Interviewer: Which surface of the target does this nanobody cover?

Designer: It covers the last strand and C-terminal tail of CspD, a cold shock-like protein from Gammaproteobacteria, along with a neighbouring strand, a loop and the N-terminus. Every structure and outcome here is computed, with nothing measured at the bench.

Interviewer: The target sequence is: MAVGKVKWFNNAKGFGFIVPEDGGEDIFAHYSTIQMEGYRSLKAGQEVTYDVQQGPKGLHAENIGFLEEPER

The starting nanobody is: DVQLVESGGGLVQPGGSLRLSCAASGFTSSSHVLGWFRQAPGKEREFIGAIRWITGKTYYADSEQGRFTISRDNSKNTLYLQMNSLRPEDTAVYYCAKNRVITINVARPEYYSYWGQGTLVTVSS

The two are predicted to dock like this:
Amino acid sequence: MAVGKVKWFNNAKGFGFIVPEDGGEDIFAHYSTIQMEGYRSLKAGQEVTYDVQQGPKGLHAENIGFLEEPER
Amino acid sequence: DVQLVESGGGLVQPGGSLRLSCAASGFTSSSHVLGWFRQAPGKEREFIGAIRWITGKTYYADSEQGRFTISRDNSKNTLYLQMNSLRPEDTAVYYCAKNRVITINVARPEYYSYWGQGTLVTVSS
């Protein structure tokens, strides 16, 4: 499981990129990998969790979840 | 702060029953998931099941055989695990946990950031 922030996401095309917390290449994110009911998009700056998979065109995110803000 | 305290563990004979409790406090979000995990010596933590606190919807591991039931008491902020027909292979430290990752998949331990200290259950004659 990796953590990152959404760099940008195109709602009409259903994809965007995540900036990994630990650095490295931007990670491709497709709406079909979001593990939330009814979610088909992400918002820039959203903190997310994901699995990295090697795809045909490079690294892509699987099992995208939202990282909850810490309880206070 | 979020605090989770398990209790109710102990020694029980095979075929017996035991109810574990998890006293929970410090939650401010309405999207809590509380889960039960166990860890036998030399093994990784194993997901047993979870409950979405507000709705009461429960989830059980695919390997679950219907012997365990998860419930809650909102008035006491307490999560329960009722274990029936216990077997020696159920011997483990049992943990309750609260998620930090909001997702429909509640079975992965890495999605939980808050853990109790555990309560030991020993099933032996």

How do they meet?

Designer: I number each chain sequentially, without an antibody scheme. In the binder's CDR3 loop, Arg100, Ile102 and Ile104 make backbone hydrogen bonds with target Glu68, Phe66 and Gln35, respectively. Binder Lys98 and Arg108 form salt bridges with target Glu68 and Asp51, while CDR1 meets the acidic tail. Each mutant is built on the best design so far, the incumbent, and compared with it.

Interviewer: Evaluate Glu110Trp: better binder, worse binder, or equivalent?

Designer: A far worse binder, by prediction. Glu110, in CDR3, rests against target Met1, but with tryptophan there the complex cannot be placed reliably. The large ring may not fit, or the lost charge may matter.

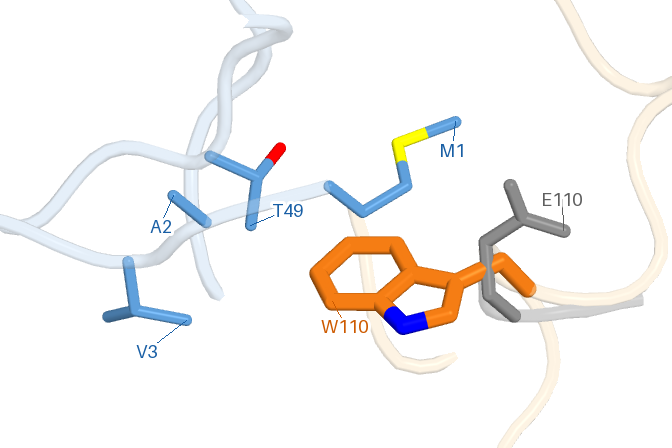
Glu110Trp near target Met1, Ala2, Val3 and Thr49, with the old side chain gray, the new one orange and target residues blue. Throughout, dashed lines are the polar contacts of just the one model drawn; the discussion ignores those that don't recur across predictions.

Interviewer: Tell me whether Glu110Asp leaves binding better or worse than the incumbent's.

Designer: Better, as modelled, so it becomes the incumbent. Aspartate keeps the charge but is one carbon shorter and only grazes target Met1. Binder Val101 now reaches that methionine, and binder Ile102 settles against target Phe66. Perhaps the shorter side chain lets the loop sit closer.

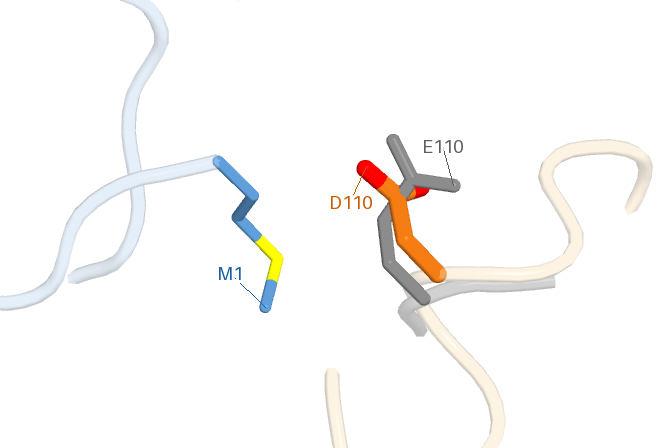
Glu110Asp beside target Met1.

Interviewer: What happens to binding if we go with Val101Asp?

Designer: Predicted binding gets much weaker. Val101, in CDR3, nestles against target Met1 and Thr49, and the mutant has no dependable bound arrangement. A charged group probably pays too much to shed its water in that spot.

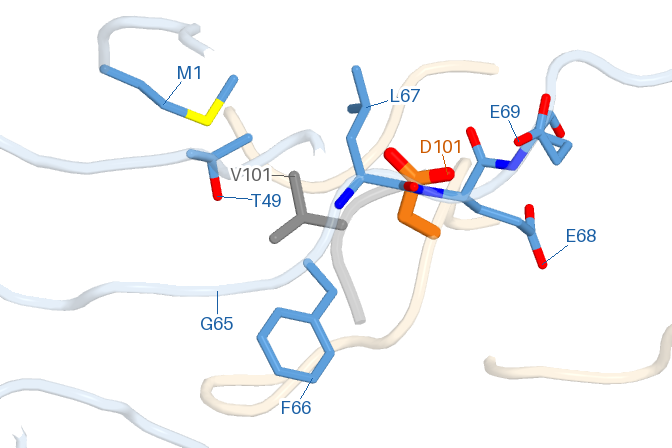
Val101Asp laid onto the earlier design's pose, with target Met1, Thr49 and Gly65 through Glu69.

Interviewer: Which better describes the Thr103Ala mutant: a stronger binder than the incumbent, or a weaker one?

Designer: Neither; it is predicted to bind equivalently, so threonine stays. This CDR3 position trades a hydrogen bond to the backbone of target Gln35 for simple contact with that residue. Binder Tyr111 gains a hydrogen bond to the same glutamine, which may compensate.

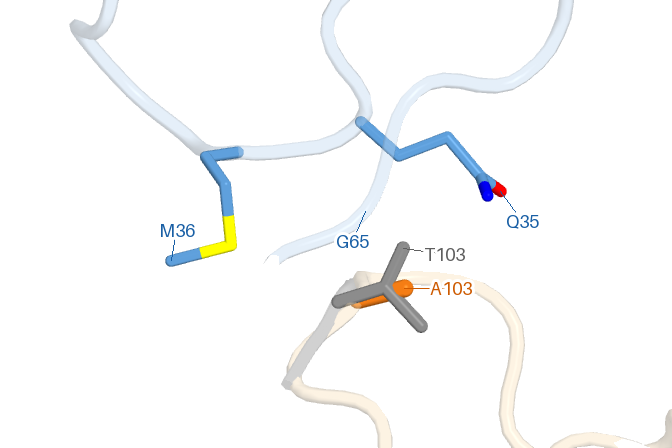
Thr103Ala with target Gln35, Met36 and Gly65.

Interviewer: Would Ile104Asn hurt how this binder sticks to the target?

Designer: No, no real effect is expected, and the incumbent stands. Both residues make the backbone hydrogen bond with target Gln35 and lie against target Gln35 and Met36. This part of CDR3 may depend more on its main chain than on a hydrophobic side chain.

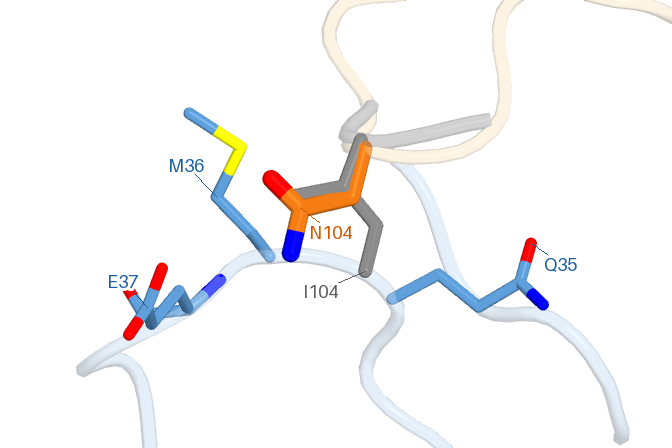
Ile104Asn with target Gln35, Met36 and Glu37.

Interviewer: Evaluate Asp110Ile: better, worse, or equivalent?

Designer: Worse in the prediction. Isoleucine makes fuller contact with target Met1 than aspartate does, yet that does not pay off. Taken with glutamate and tryptophan, it suggests that this position prefers a short, acidic side chain.

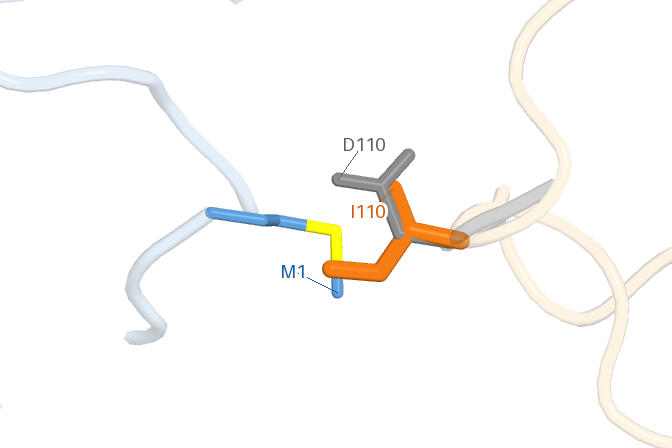
Asp110Ile beside target Met1.

Interviewer: Tell me whether Thr103Gln leaves the nanobody binding better or worse.

Designer: Better, by computation, and it is carried forward. Glutamine gives up threonine's hydrogen bond to target Gln35, lies along that residue instead, and bonds to the backbone of target Asn63. Its amide seems to reach a partner that threonine and alanine cannot, outweighing the lost contact between binder Ile102 and target Met36.

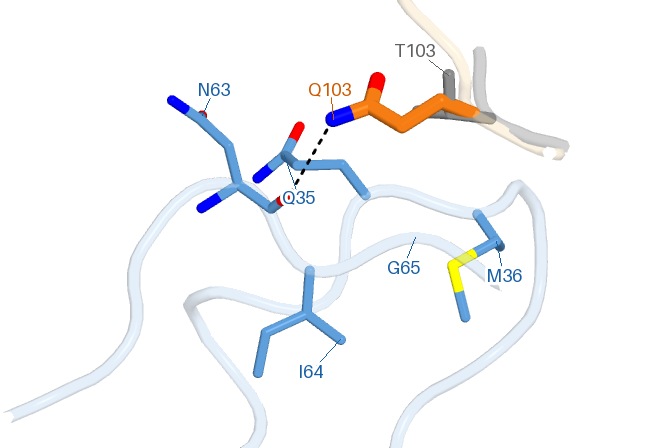
Thr103Gln with target Gln35, Met36 and Asn63 through Gly65.

Interviewer: What happens if we go with Pro109Ile?

Designer: Nothing really; modelled binding is roughly unchanged, and proline stays. Neither residue holds a lasting contact with the target from this CDR3 position. A hydrogen bond from binder Ser31 to target Glu68 disappears at no evident cost.

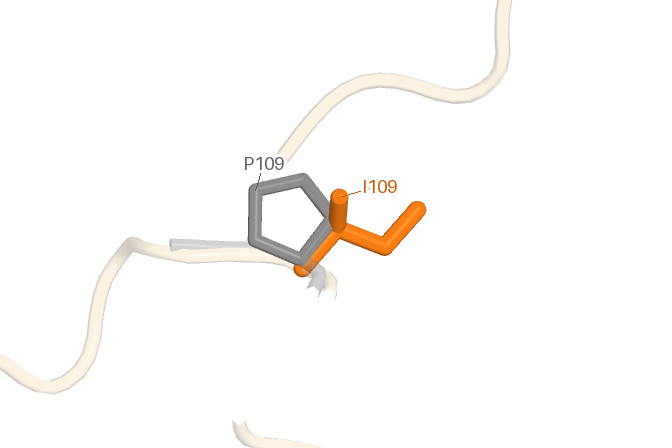
Pro109Ile, with no target residue close enough to draw.

Interviewer: Is the Val101Asn mutant a stronger binder than the incumbent, or a weaker one?

Designer: A much weaker one, the prediction says. Valine's fit against target Met1 and Thr49 again gives way to an uncertain complex. Asparagine is neutral, so charge alone cannot explain both failures. The site probably needs a nonpolar side chain.

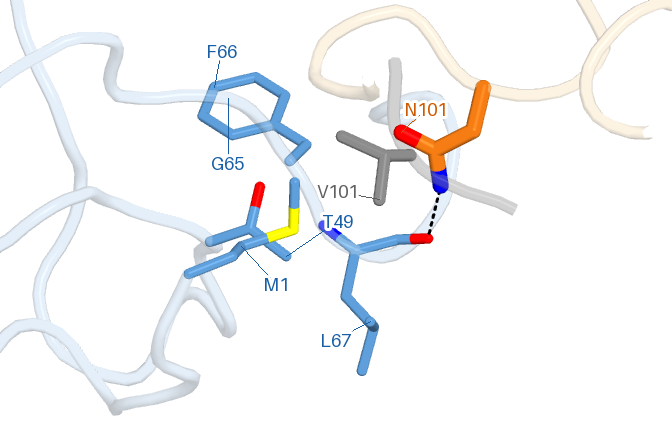
Val101Asn with target Met1, Thr49 and Gly65 through Leu67.

Interviewer: Would Asp110Ile hurt now that the binder carries Gln103?

Designer: Yes, it is predicted to hurt here too. In this incumbent aspartate already rests against target Met1, and isoleucine does likewise. The contacts do not explain the drop, though it fits a preference for a small acid.

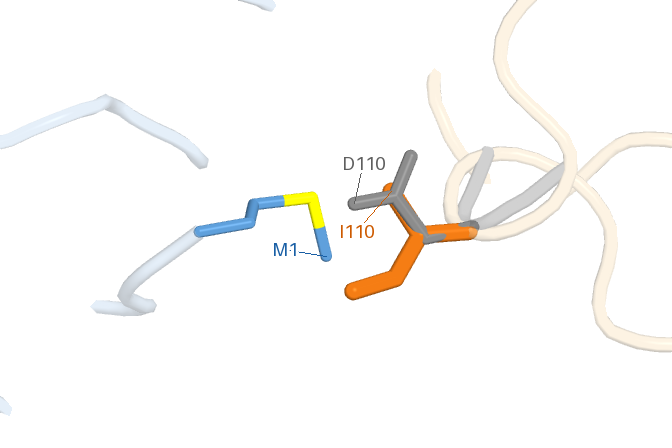
Asp110Ile next to target Met1.

Interviewer: Evaluate His32Arg: better binder, worse binder, or equivalent?

Designer: A better binder, as computed, and the new incumbent. Neither histidine nor arginine steadily touches the target from this CDR1 position, and binder Ser31 loses its hydrogen bond to target Glu68, so the contacts offer no explanation. Longer-range attraction to the acidic tail is one possibility.

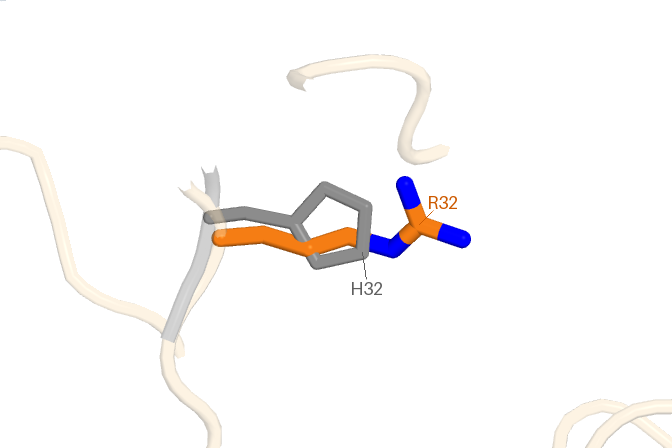
His32Arg, with no target residue near enough to show.

Interviewer: Tell me whether Arg100Tyr leaves binding better or worse.

Designer: Worse, as modelled. Tyrosine preserves this CDR3 position's backbone pairing with target Glu68 and its contact with target Leu67. It loses arginine's additional hydrogen bond to that glutamate's backbone and the contact with target Pro70. Binder Ser31 regains its bond, but a long, positive hydrogen-bond donor apparently suits this acidic stretch better than a ring.

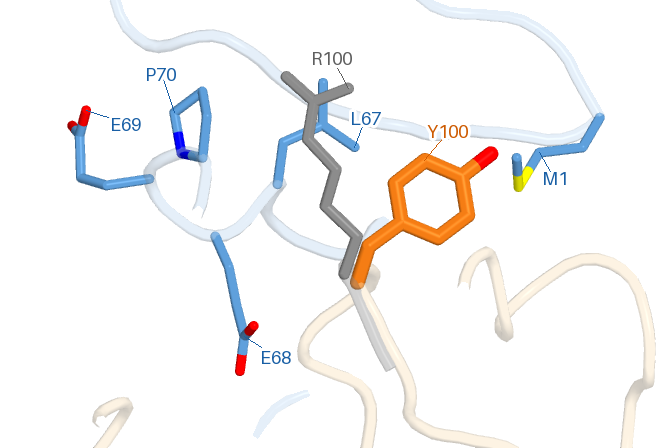
Arg100Tyr with target Met1 and Leu67 through Pro70.

Interviewer: What happens to binding with Thr28Ile?

Designer: It is expected to get weaker. Thr28, in CDR1, hydrogen-bonds to target Glu71 through both backbone and side chain, whereas isoleucine only brushes it. Both residues are branched, so the missing hydroxyl is a likely cause, perhaps along with the extra bulk.

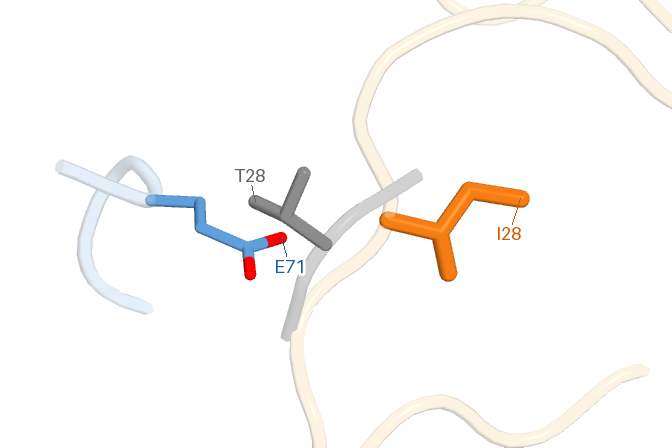
Thr28Ile beside target Glu71.

Interviewer: Which better describes Gln103Arg: stronger than the incumbent, or weaker?

Designer: Far weaker, by prediction. Glutamine lies against target Gln35 and bonds to the backbone of target Asn63, while arginine leaves no trustworthy placement. It may be too long, or its charge unwelcome here, even though the target is acidic overall.

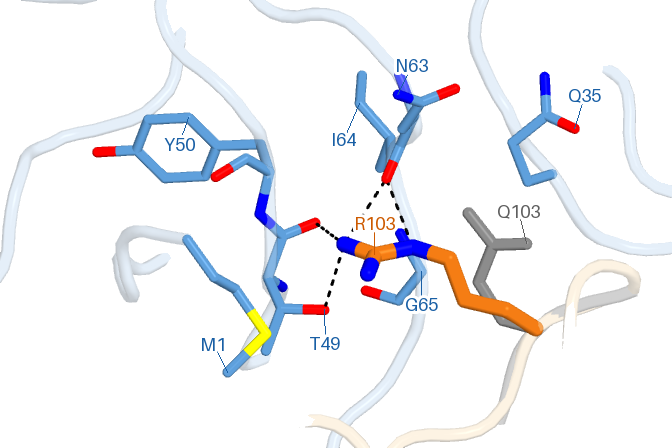
Gln103Arg with target residues including Gln35, Thr49 and Asn63 through Gly65.

Interviewer: Would Ser30Arg hurt how the binder sticks?

Designer: No, the prediction shows no real effect, so serine stays. Neither side chain keeps hold of the target. Adding positive charge to CDR1 is apparently not enough in itself, which limits the electrostatic reading of His32Arg.

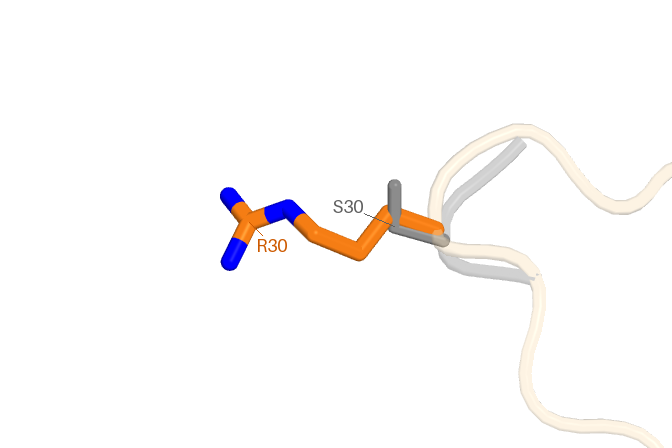
Ser30Arg, with no target residue within drawing distance.

Interviewer: Evaluate Gln103Asn: better, worse, or equivalent?

Designer: Equivalent, as computed, and glutamine is retained. The shorter amide loses contact with target Gln35 but still bonds to the backbone of target Asn63. That points to this hydrogen bond as the useful feature the two share.

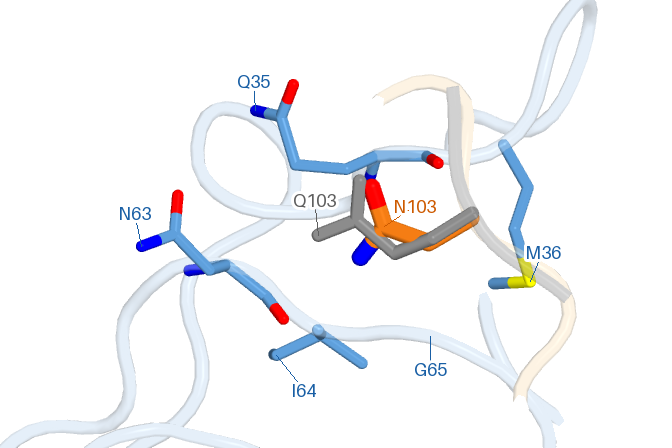
Gln103Asn with target Gln35, Met36 and Asn63 through Gly65.

Interviewer: Tell me whether Phe27Arg leaves binding better or worse than the incumbent's.

Designer: Worse, in the prediction. The CDR1 phenylalanine leans against target Glu71. Arginine bonds to that residue through its own backbone, but binder Thr28 loses its bonds there. Binder Arg100 also loses its side-chain bond to target Glu68, although binder Ser31 gains one to that glutamate. The ring may help hold the loop in shape.

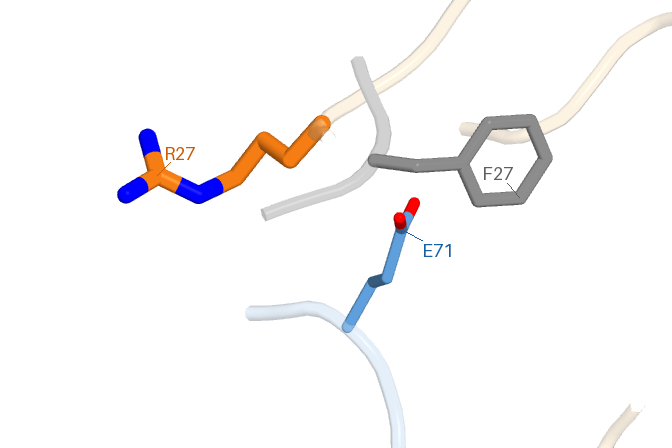
Phe27Arg beside target Glu71.

Interviewer: What happens if we go with Ser29Tyr?

Designer: Modelled binding gets weaker. Ser29, in CDR1, hydrogen-bonds to target Glu68, while tyrosine loses that bond and merely skims target Glu71. Tyrosine has a hydroxyl too, but its ring probably carries it too far out.

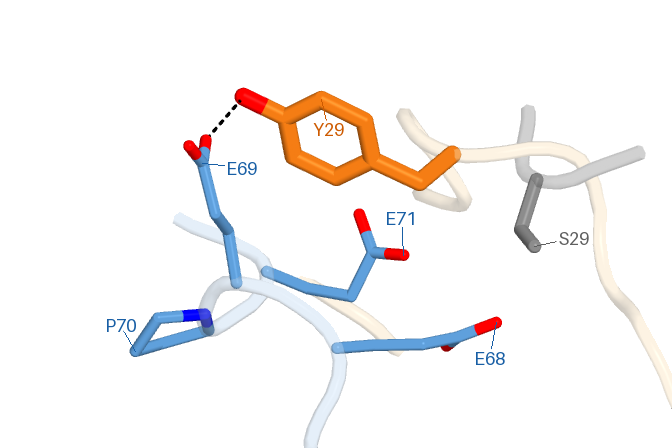
Ser29Tyr with target Glu68 through Glu71.

Interviewer: Which design comes out best overall?

Designer: The one carrying His32Arg + Thr103Gln + Glu110Asp. It is predicted to bind far better than the start, with moderate confidence in the modelled interface.

Its sequence is: DVQLVESGGGLVQPGGSLRLSCAASGFTSSSRVLGWFRQAPGKEREFIGAIRWITGKTYYADSEQGRFTISRDNSKNTLYLQMNSLRPEDTAVYYCAKNRVIQINVARPDYYSYWGQGTLVTVSS

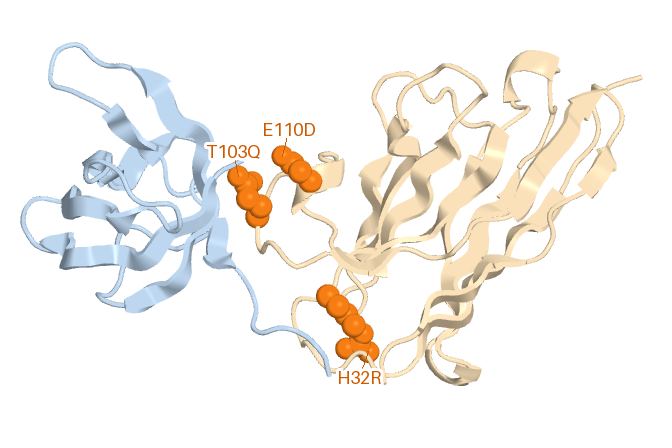
The whole final complex, with the target pale blue, the binder pale orange and the side chains that differ from the start as orange spheres.

Interviewer: So what does this target want from a binder?

Designer: The predictions favor a CDR3 whose backbone pairs with target Gln35, Phe66 and Glu68. On that loop they favor arginine at 100 against the tail, nonpolar valine at 101 against target Met1 and Thr49, a neutral amide at 103 reaching the backbone of target Asn63, and a short acid at 110. The salt bridges from binder Lys98 and Arg108 persist, though no mutant tests them.

In CDR1 they favor phenylalanine at 27 and small hydroxyl side chains at 28 and 29, facing target Glu71 and Glu68. Arginine at 32 is also preferred, for unclear reasons. Binder positions 30, 104 and 109 each tolerate the one substitution tried.

Above all, the predictions argue against polar residues at binder position 101, arginine at 103 and tryptophan at 110. They also disfavor isoleucine at 110, arginine at 27, and trading the hydrogen-bond donors that face the acidic tail for hydrophobic or aromatic side chains.